# A minibinder at the helical face of a DsrE/DsrF-like protein

A leucine, its greasy side chain set among arginines, glutamines and a lysine, is the most distinctive residue of this site on a DsrE/DsrF-like family protein from Pseudomonadota. The binder was a 76-residue miniprotein. All structures and outcomes described here were computed, and none was measured experimentally.

Target sequence: MSLRSALTAFFALIVCAAAQAADRPSLFLNLTTDNSQRSETGLIFAKNQLERGHALTVLLNDQAVRMGSSTNLRNFVNQQKLLRELMGKGAVVLVCRVCMRHYGVTEASLMQGMQLDDPERVGEALFRDNTRTLTW

Starting binder: MKYEKYKKKYDKLSEEEKKRAREIVEIYRDAIKNVAKNEGEEVDDVAEEYLEALSEASNYSEEDLELFEIAFNVLN

That leucine, L73, lies in a helix, as do the target's R74, V77, Q80, K81, R84, A108 and S109. Loops contribute S70, T71, N72 and L110 to Q112. Below, residues numbered 70 or higher belong to the target, and lower numbers to the binder. Each variant was compared with the parent sequence, meaning the best design up to that point.

## Binder helices 2 and 3 and the adjoining loop

A31E put a carboxylate on binder helix 2. The old alanine had no assignable contacts, because the starting design could not be placed reliably on the target. The variant was likely a poorer binder than the parent sequence. It could not be placed either, so the cause remained unclear.

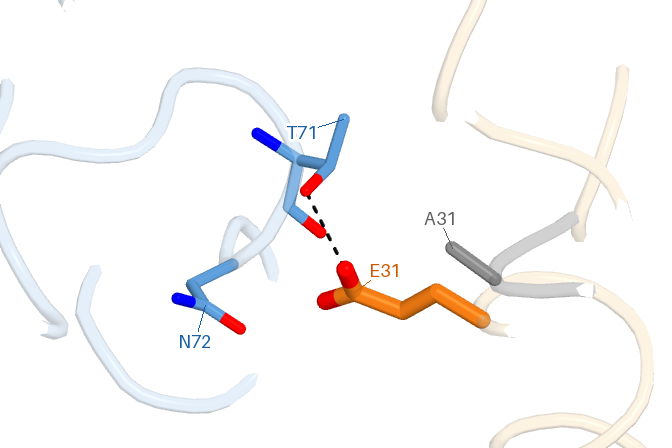
A31E near the target's T71 and N72, with the old side chain gray, the new one orange and target residues blue. In every panel, a dashed line is a polar contact in that particular model; a bond that most other predictions lack is treated as absent in the text.

N59T replaced an asparagine, also without known partners, in the loop after helix 3. Against the parent sequence, predicted binding was weaker. The binding mode stayed uncertain and offered no explanation.

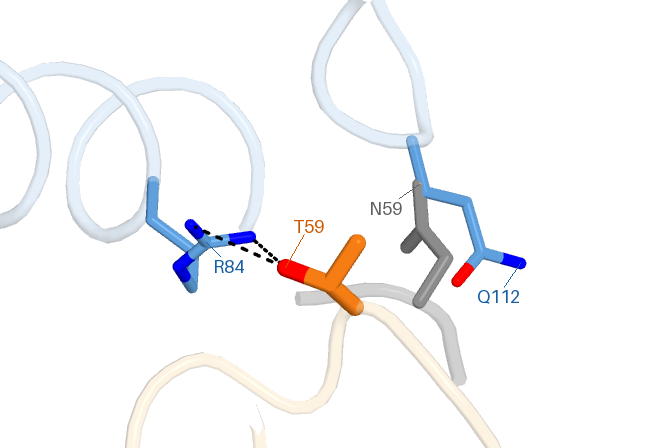
N59T near the target's R84 and Q112, with the old binder laid onto the new pose.

A57D added a charge to helix 3, where the alanine's contacts were likewise undefined. It was predicted to reduce affinity, and again no dependable complex emerged.

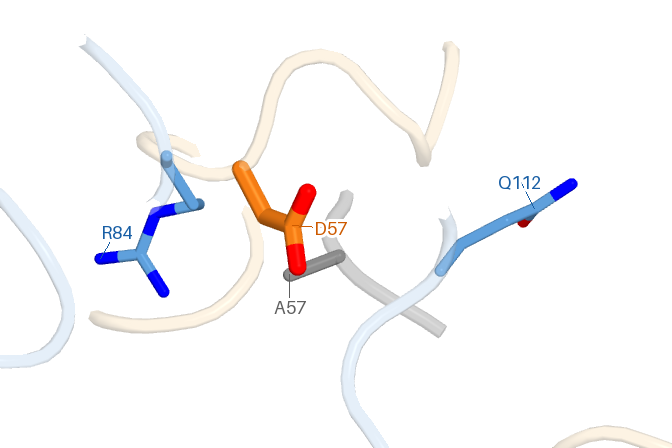
A57D near the target's R84 and Q112.

A57I gave the same alanine position a branched hydrocarbon. This variant was probably far tighter than the parent sequence and took its place. The binder now adopted a defined pose, with I57 resting against the target's S70, L73, Q80 and K81. The isoleucine probably served as an anchor, covering L73 and the carbon stems of its polar neighbours, which alanine was too small and aspartate too polar to do.

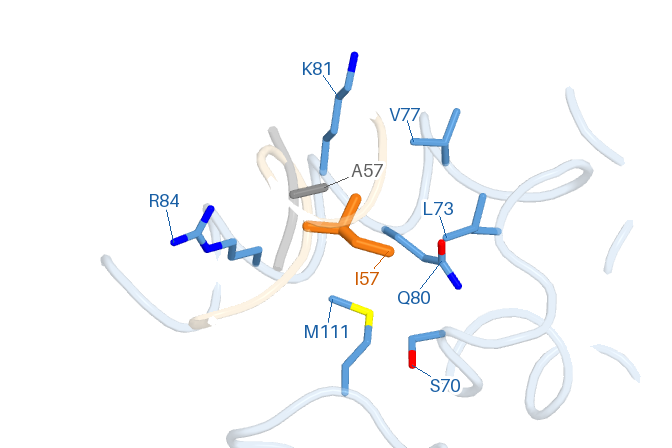
A57I among the target's S70, L73, Q80 and K81, with the old binder laid onto the new pose.

S58E changed the neighbouring loop serine, whose backbone hydrogen-bonded to the target's R84. It strengthened the modelled interaction and was carried forward. E58 formed a salt bridge with R84, lay against S70, M111 and Q112, and hydrogen-bonded to the Q112 backbone. Its length and polar tip apparently let it link separate parts of the site.

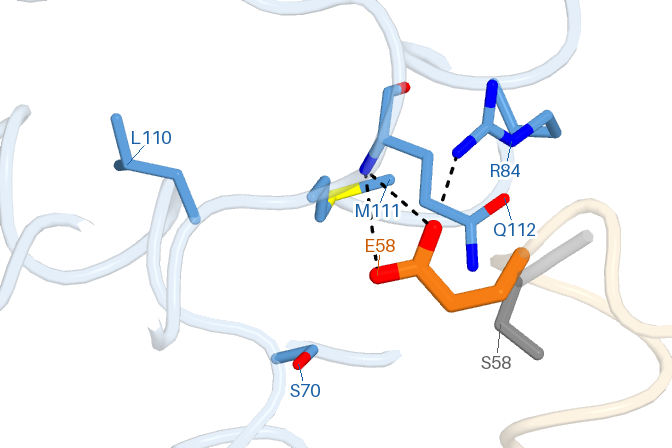
S58E with the target's S70, R84, M111 and Q112.

E58I exchanged that glutamate, with its bonds to R84 and Q112, for a hydrophobic residue. The result was likely a much poorer binder than the parent sequence. I58 still touched S70 and M111 but made neither polar bond, and binder E56 lost its salt bridge to K81. Nonpolar contact alone seemed insufficient here.

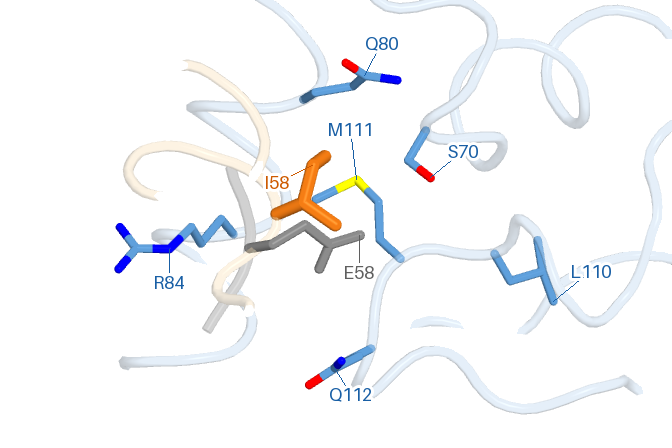
E58I with the target's S70, R84, M111 and Q112.

## The binder loops facing R74 and R84

E41L replaced a glutamate, in the loop between helices 2 and 3, that formed a salt bridge with the target's R74. Predicted binding was weaker than for the parent sequence. L41 only grazed the arginine. Binder E39 paired with R74 instead, but apparently could not make up for the missing charge.

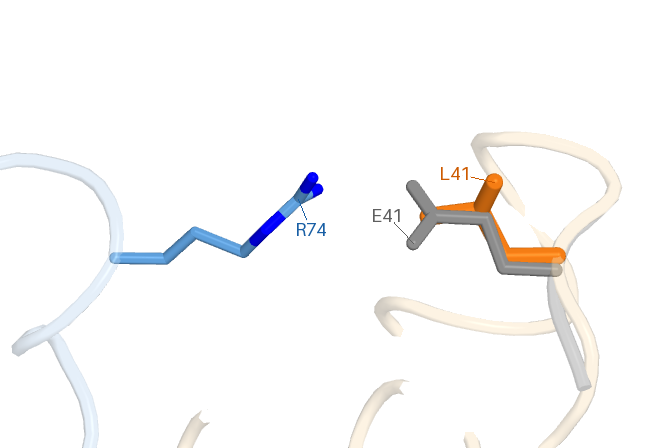
E41L beside the target's R74.

E41D shortened the same partner of R74 by one carbon. It was predicted to preserve affinity, and the parent sequence kept E41. D41 still made the salt bridge, suggesting that charge mattered more than length at this position.

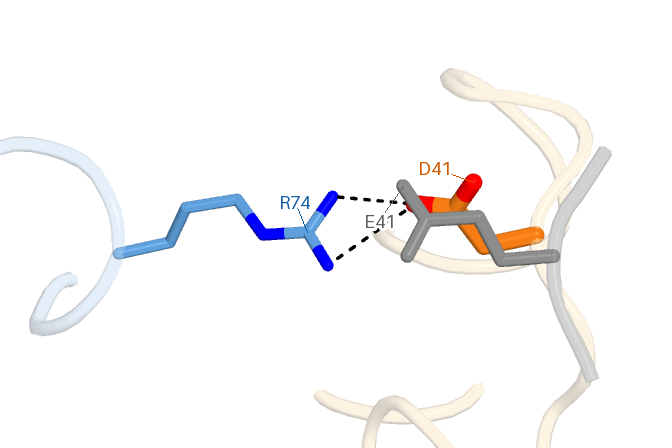
E41D beside the target's R74.

E58D similarly shortened the glutamate that spanned S70, R84, M111 and Q112. This variant was probably looser than the parent sequence. D58 retained the salt bridge, the hydrogen bond and the packing against M111 and Q112, but no longer touched S70. Reach therefore seemed to matter at 58 in a way it had not at 41.

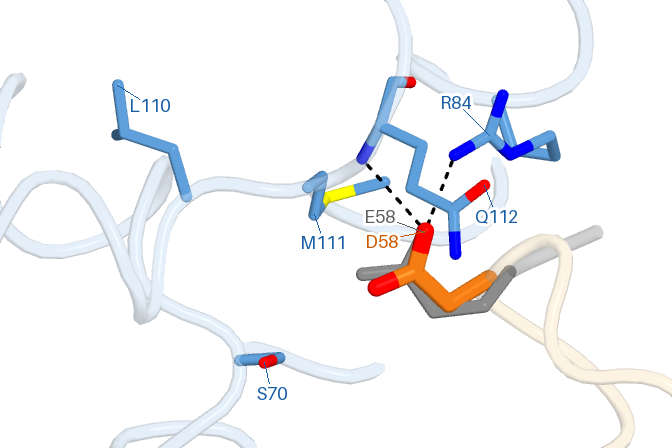
E58D with the target's S70, R84, M111 and Q112.

## Binder side chains around S70 and R74

Y28T replaced a helix 2 tyrosine that hydrogen-bonded to the target's S70 and lay against S70 and T71. It greatly weakened the modelled interaction, and the binder no longer settled into a reliable pose. Threonine also carries a hydroxyl, but presumably lacked both the reach to deliver it and the ring's broad surface.

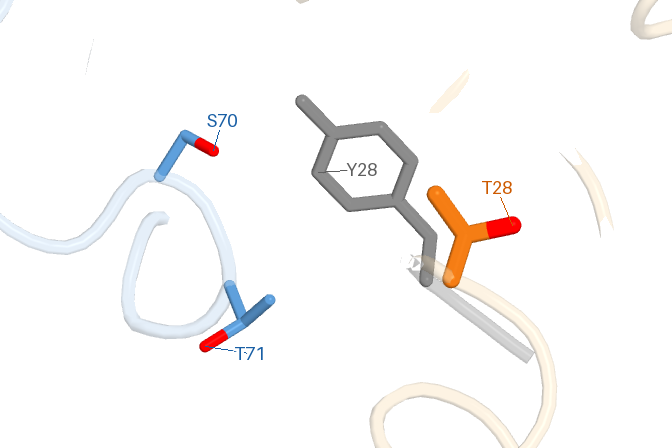
Y28T near the target's S70 and T71, with the variant laid onto the earlier design's pose.

E41A trimmed the glutamate paired with R74 to a methyl group. It was likely a poorer binder than the parent sequence. A41 made no lasting target contact, and E39 again stepped in. Because a small side chain also fell short, lost charge explained the leucine result better than crowding did.

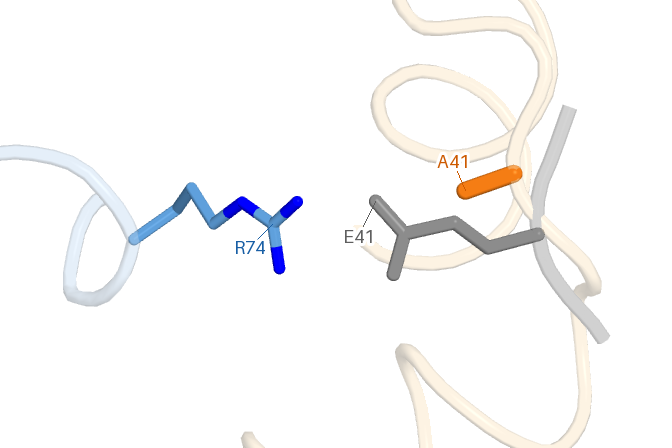
E41A beside the target's R74.

I57N put an amide in place of the isoleucine nestled among S70, L73, Q80 and K81, whose backbone also hydrogen-bonded to R84. Predicted binding was far weaker, and the defined pose disappeared. Together with alanine and aspartate, asparagine suggested that this position needed nonpolar bulk.

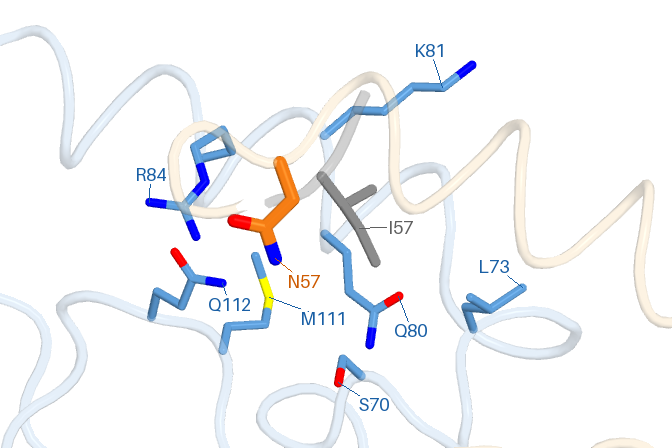
I57N among the target's S70, L73, Q80 and K81, with the variant laid onto the earlier design's pose.

E58Y introduced an aromatic ring where glutamate contacted S70, R84, M111 and Q112. It was predicted to leave affinity about unchanged, so E58 stayed. Y58 made no salt bridge, but hydrogen-bonded to Q80 and the S70 backbone while packing against S70, Q80 and M111. A long side chain with a polar tip could apparently succeed through different partners. The E56 salt bridge to K81 was lost here too, so that loss alone probably did not explain E58I.

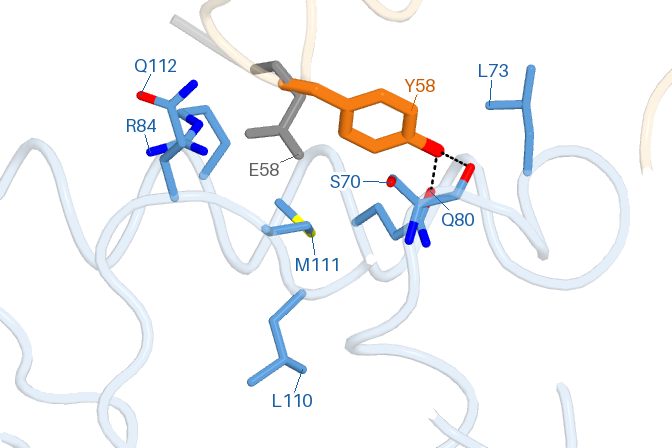
E58Y with the target's S70, Q80, R84 and M111.

E41W placed a large indole at the position that paired with R74. The variant was probably looser than the parent sequence. W41 hardly met the arginine, E39 took over once more, and E58 lost its salt bridge to R84. Aromatic bulk seemed no substitute for a carboxylate.

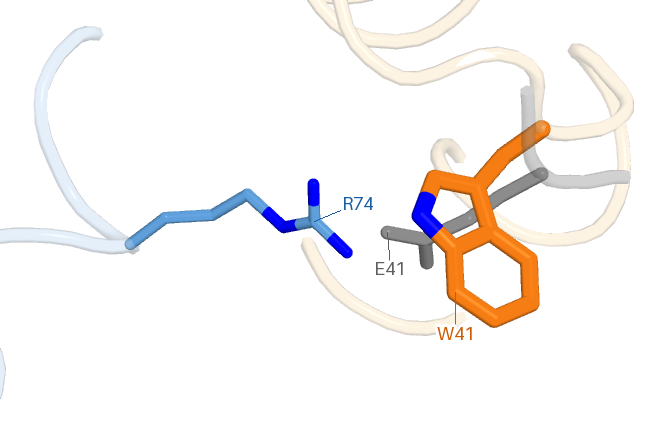
E41W beside the target's R74.

## The surfaces at L73, A108 and Q112

A53G removed a helix 3 methyl group that rested on the target's L73. It strengthened the modelled interaction and joined the parent sequence. G53 only brushed L73 and V77. Binder E49 gained contact with R74, while R84 traded its bonds to I57 and the E58 side chain for the backbones of S55 and E56. Glycine usually destabilizes helices, but here it may have let the helix seat differently. The contacts gave no clear explanation.

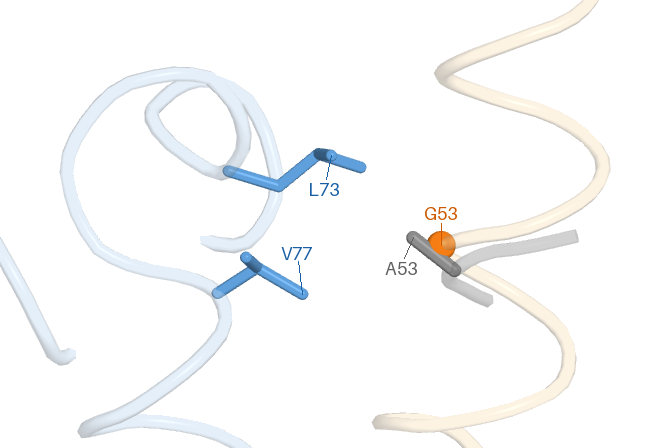
A53G opposite the target's L73 and V77.

I27K changed a helix 2 isoleucine that leaned on the target's S109. The variant was likely a better binder and became the parent sequence. K27 hydrogen-bonded to the A108 backbone, binder Y50 gained contact with R74, and the bonds from I57 and E58 to R84 returned. A flexible amine probably suited the backbone carbonyl at this edge better than a hydrocarbon did.

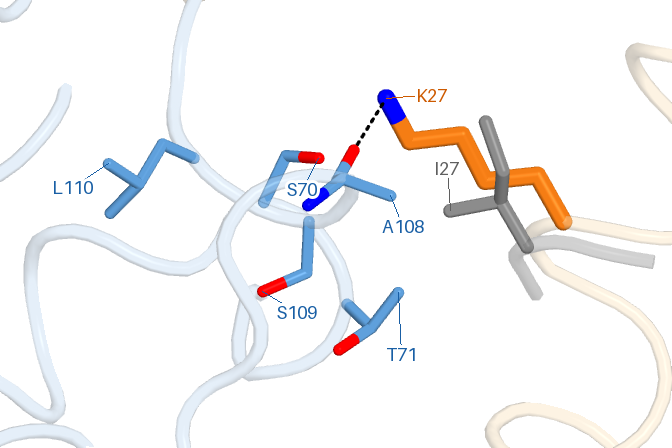
I27K with the target's A108 and S109.

N59E replaced a loop asparagine that only skimmed R84 and Q112. Against the parent sequence, predicted binding was weaker, and N59 was retained. E59 did form a salt bridge with R84, pack against M111 and Q112, and hydrogen-bond to Q112. However, Y50 lost contact with R74, I57 lost S70, and E56 lost its salt bridge to K81. The local gains may have pulled the binder away from more valuable contacts.

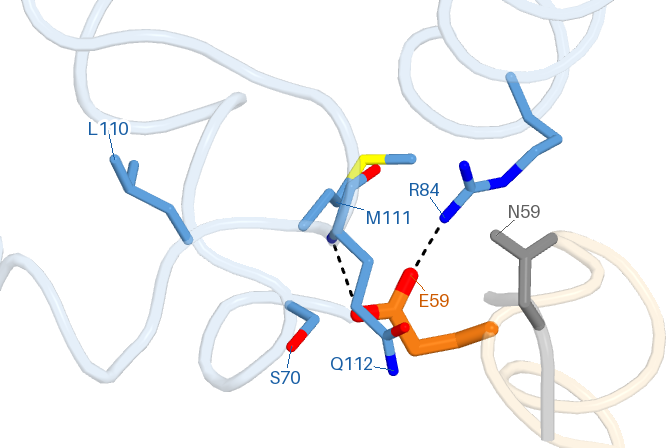
N59E with the target's R84, M111 and Q112.

## The whole interface

The best design carried I27K+A53G+A57I+S58E. It had a confidently modelled interface and was predicted to bind far better than the starting design.

Final binder: MKYEKYKKKYDKLSEEEKKRAREIVEKYRDAIKNVAKNEGEEVDDVAEEYLEGLSEIENYSEEDLELFEIAFNVLN

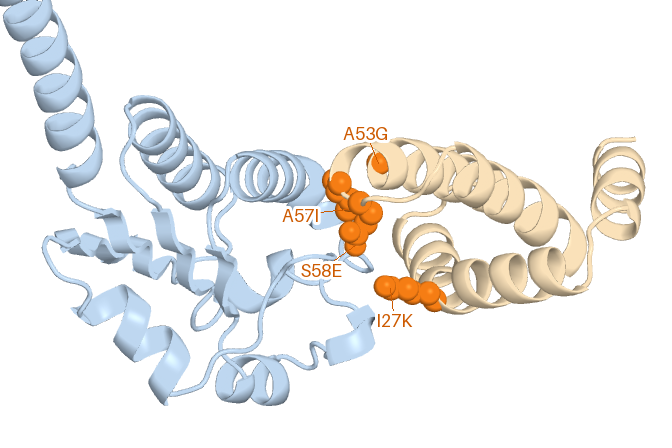
The final complex, with the target pale blue, the binder pale orange and side chains that differ from the start as orange spheres.

The predictions favored an interface carried by two binder residues: a bulky hydrophobe at 57 over the target's L73, and tyrosine at 28 against S70 and T71. Around them, they favored a long, polar-tipped side chain at 58, either glutamate or tyrosine, and an acid of either length at 41 facing R74. Lysine at 27 and glycine at 53 added further predicted gains. Binder V35, E49, Y50, L54 and E56 also contacted the target, as did A31 in the final complex, but their importance there was not tested.

The choices disfavored were small or polar residues at 57, a short replacement for Y28, neutral residues at 41, and short or purely nonpolar ones at 58. Although the site is rich in positive charge, extra acids at 31, 57 and 59 all lowered predicted affinity. A new salt bridge was worth judging by what happened to the rest of the interface.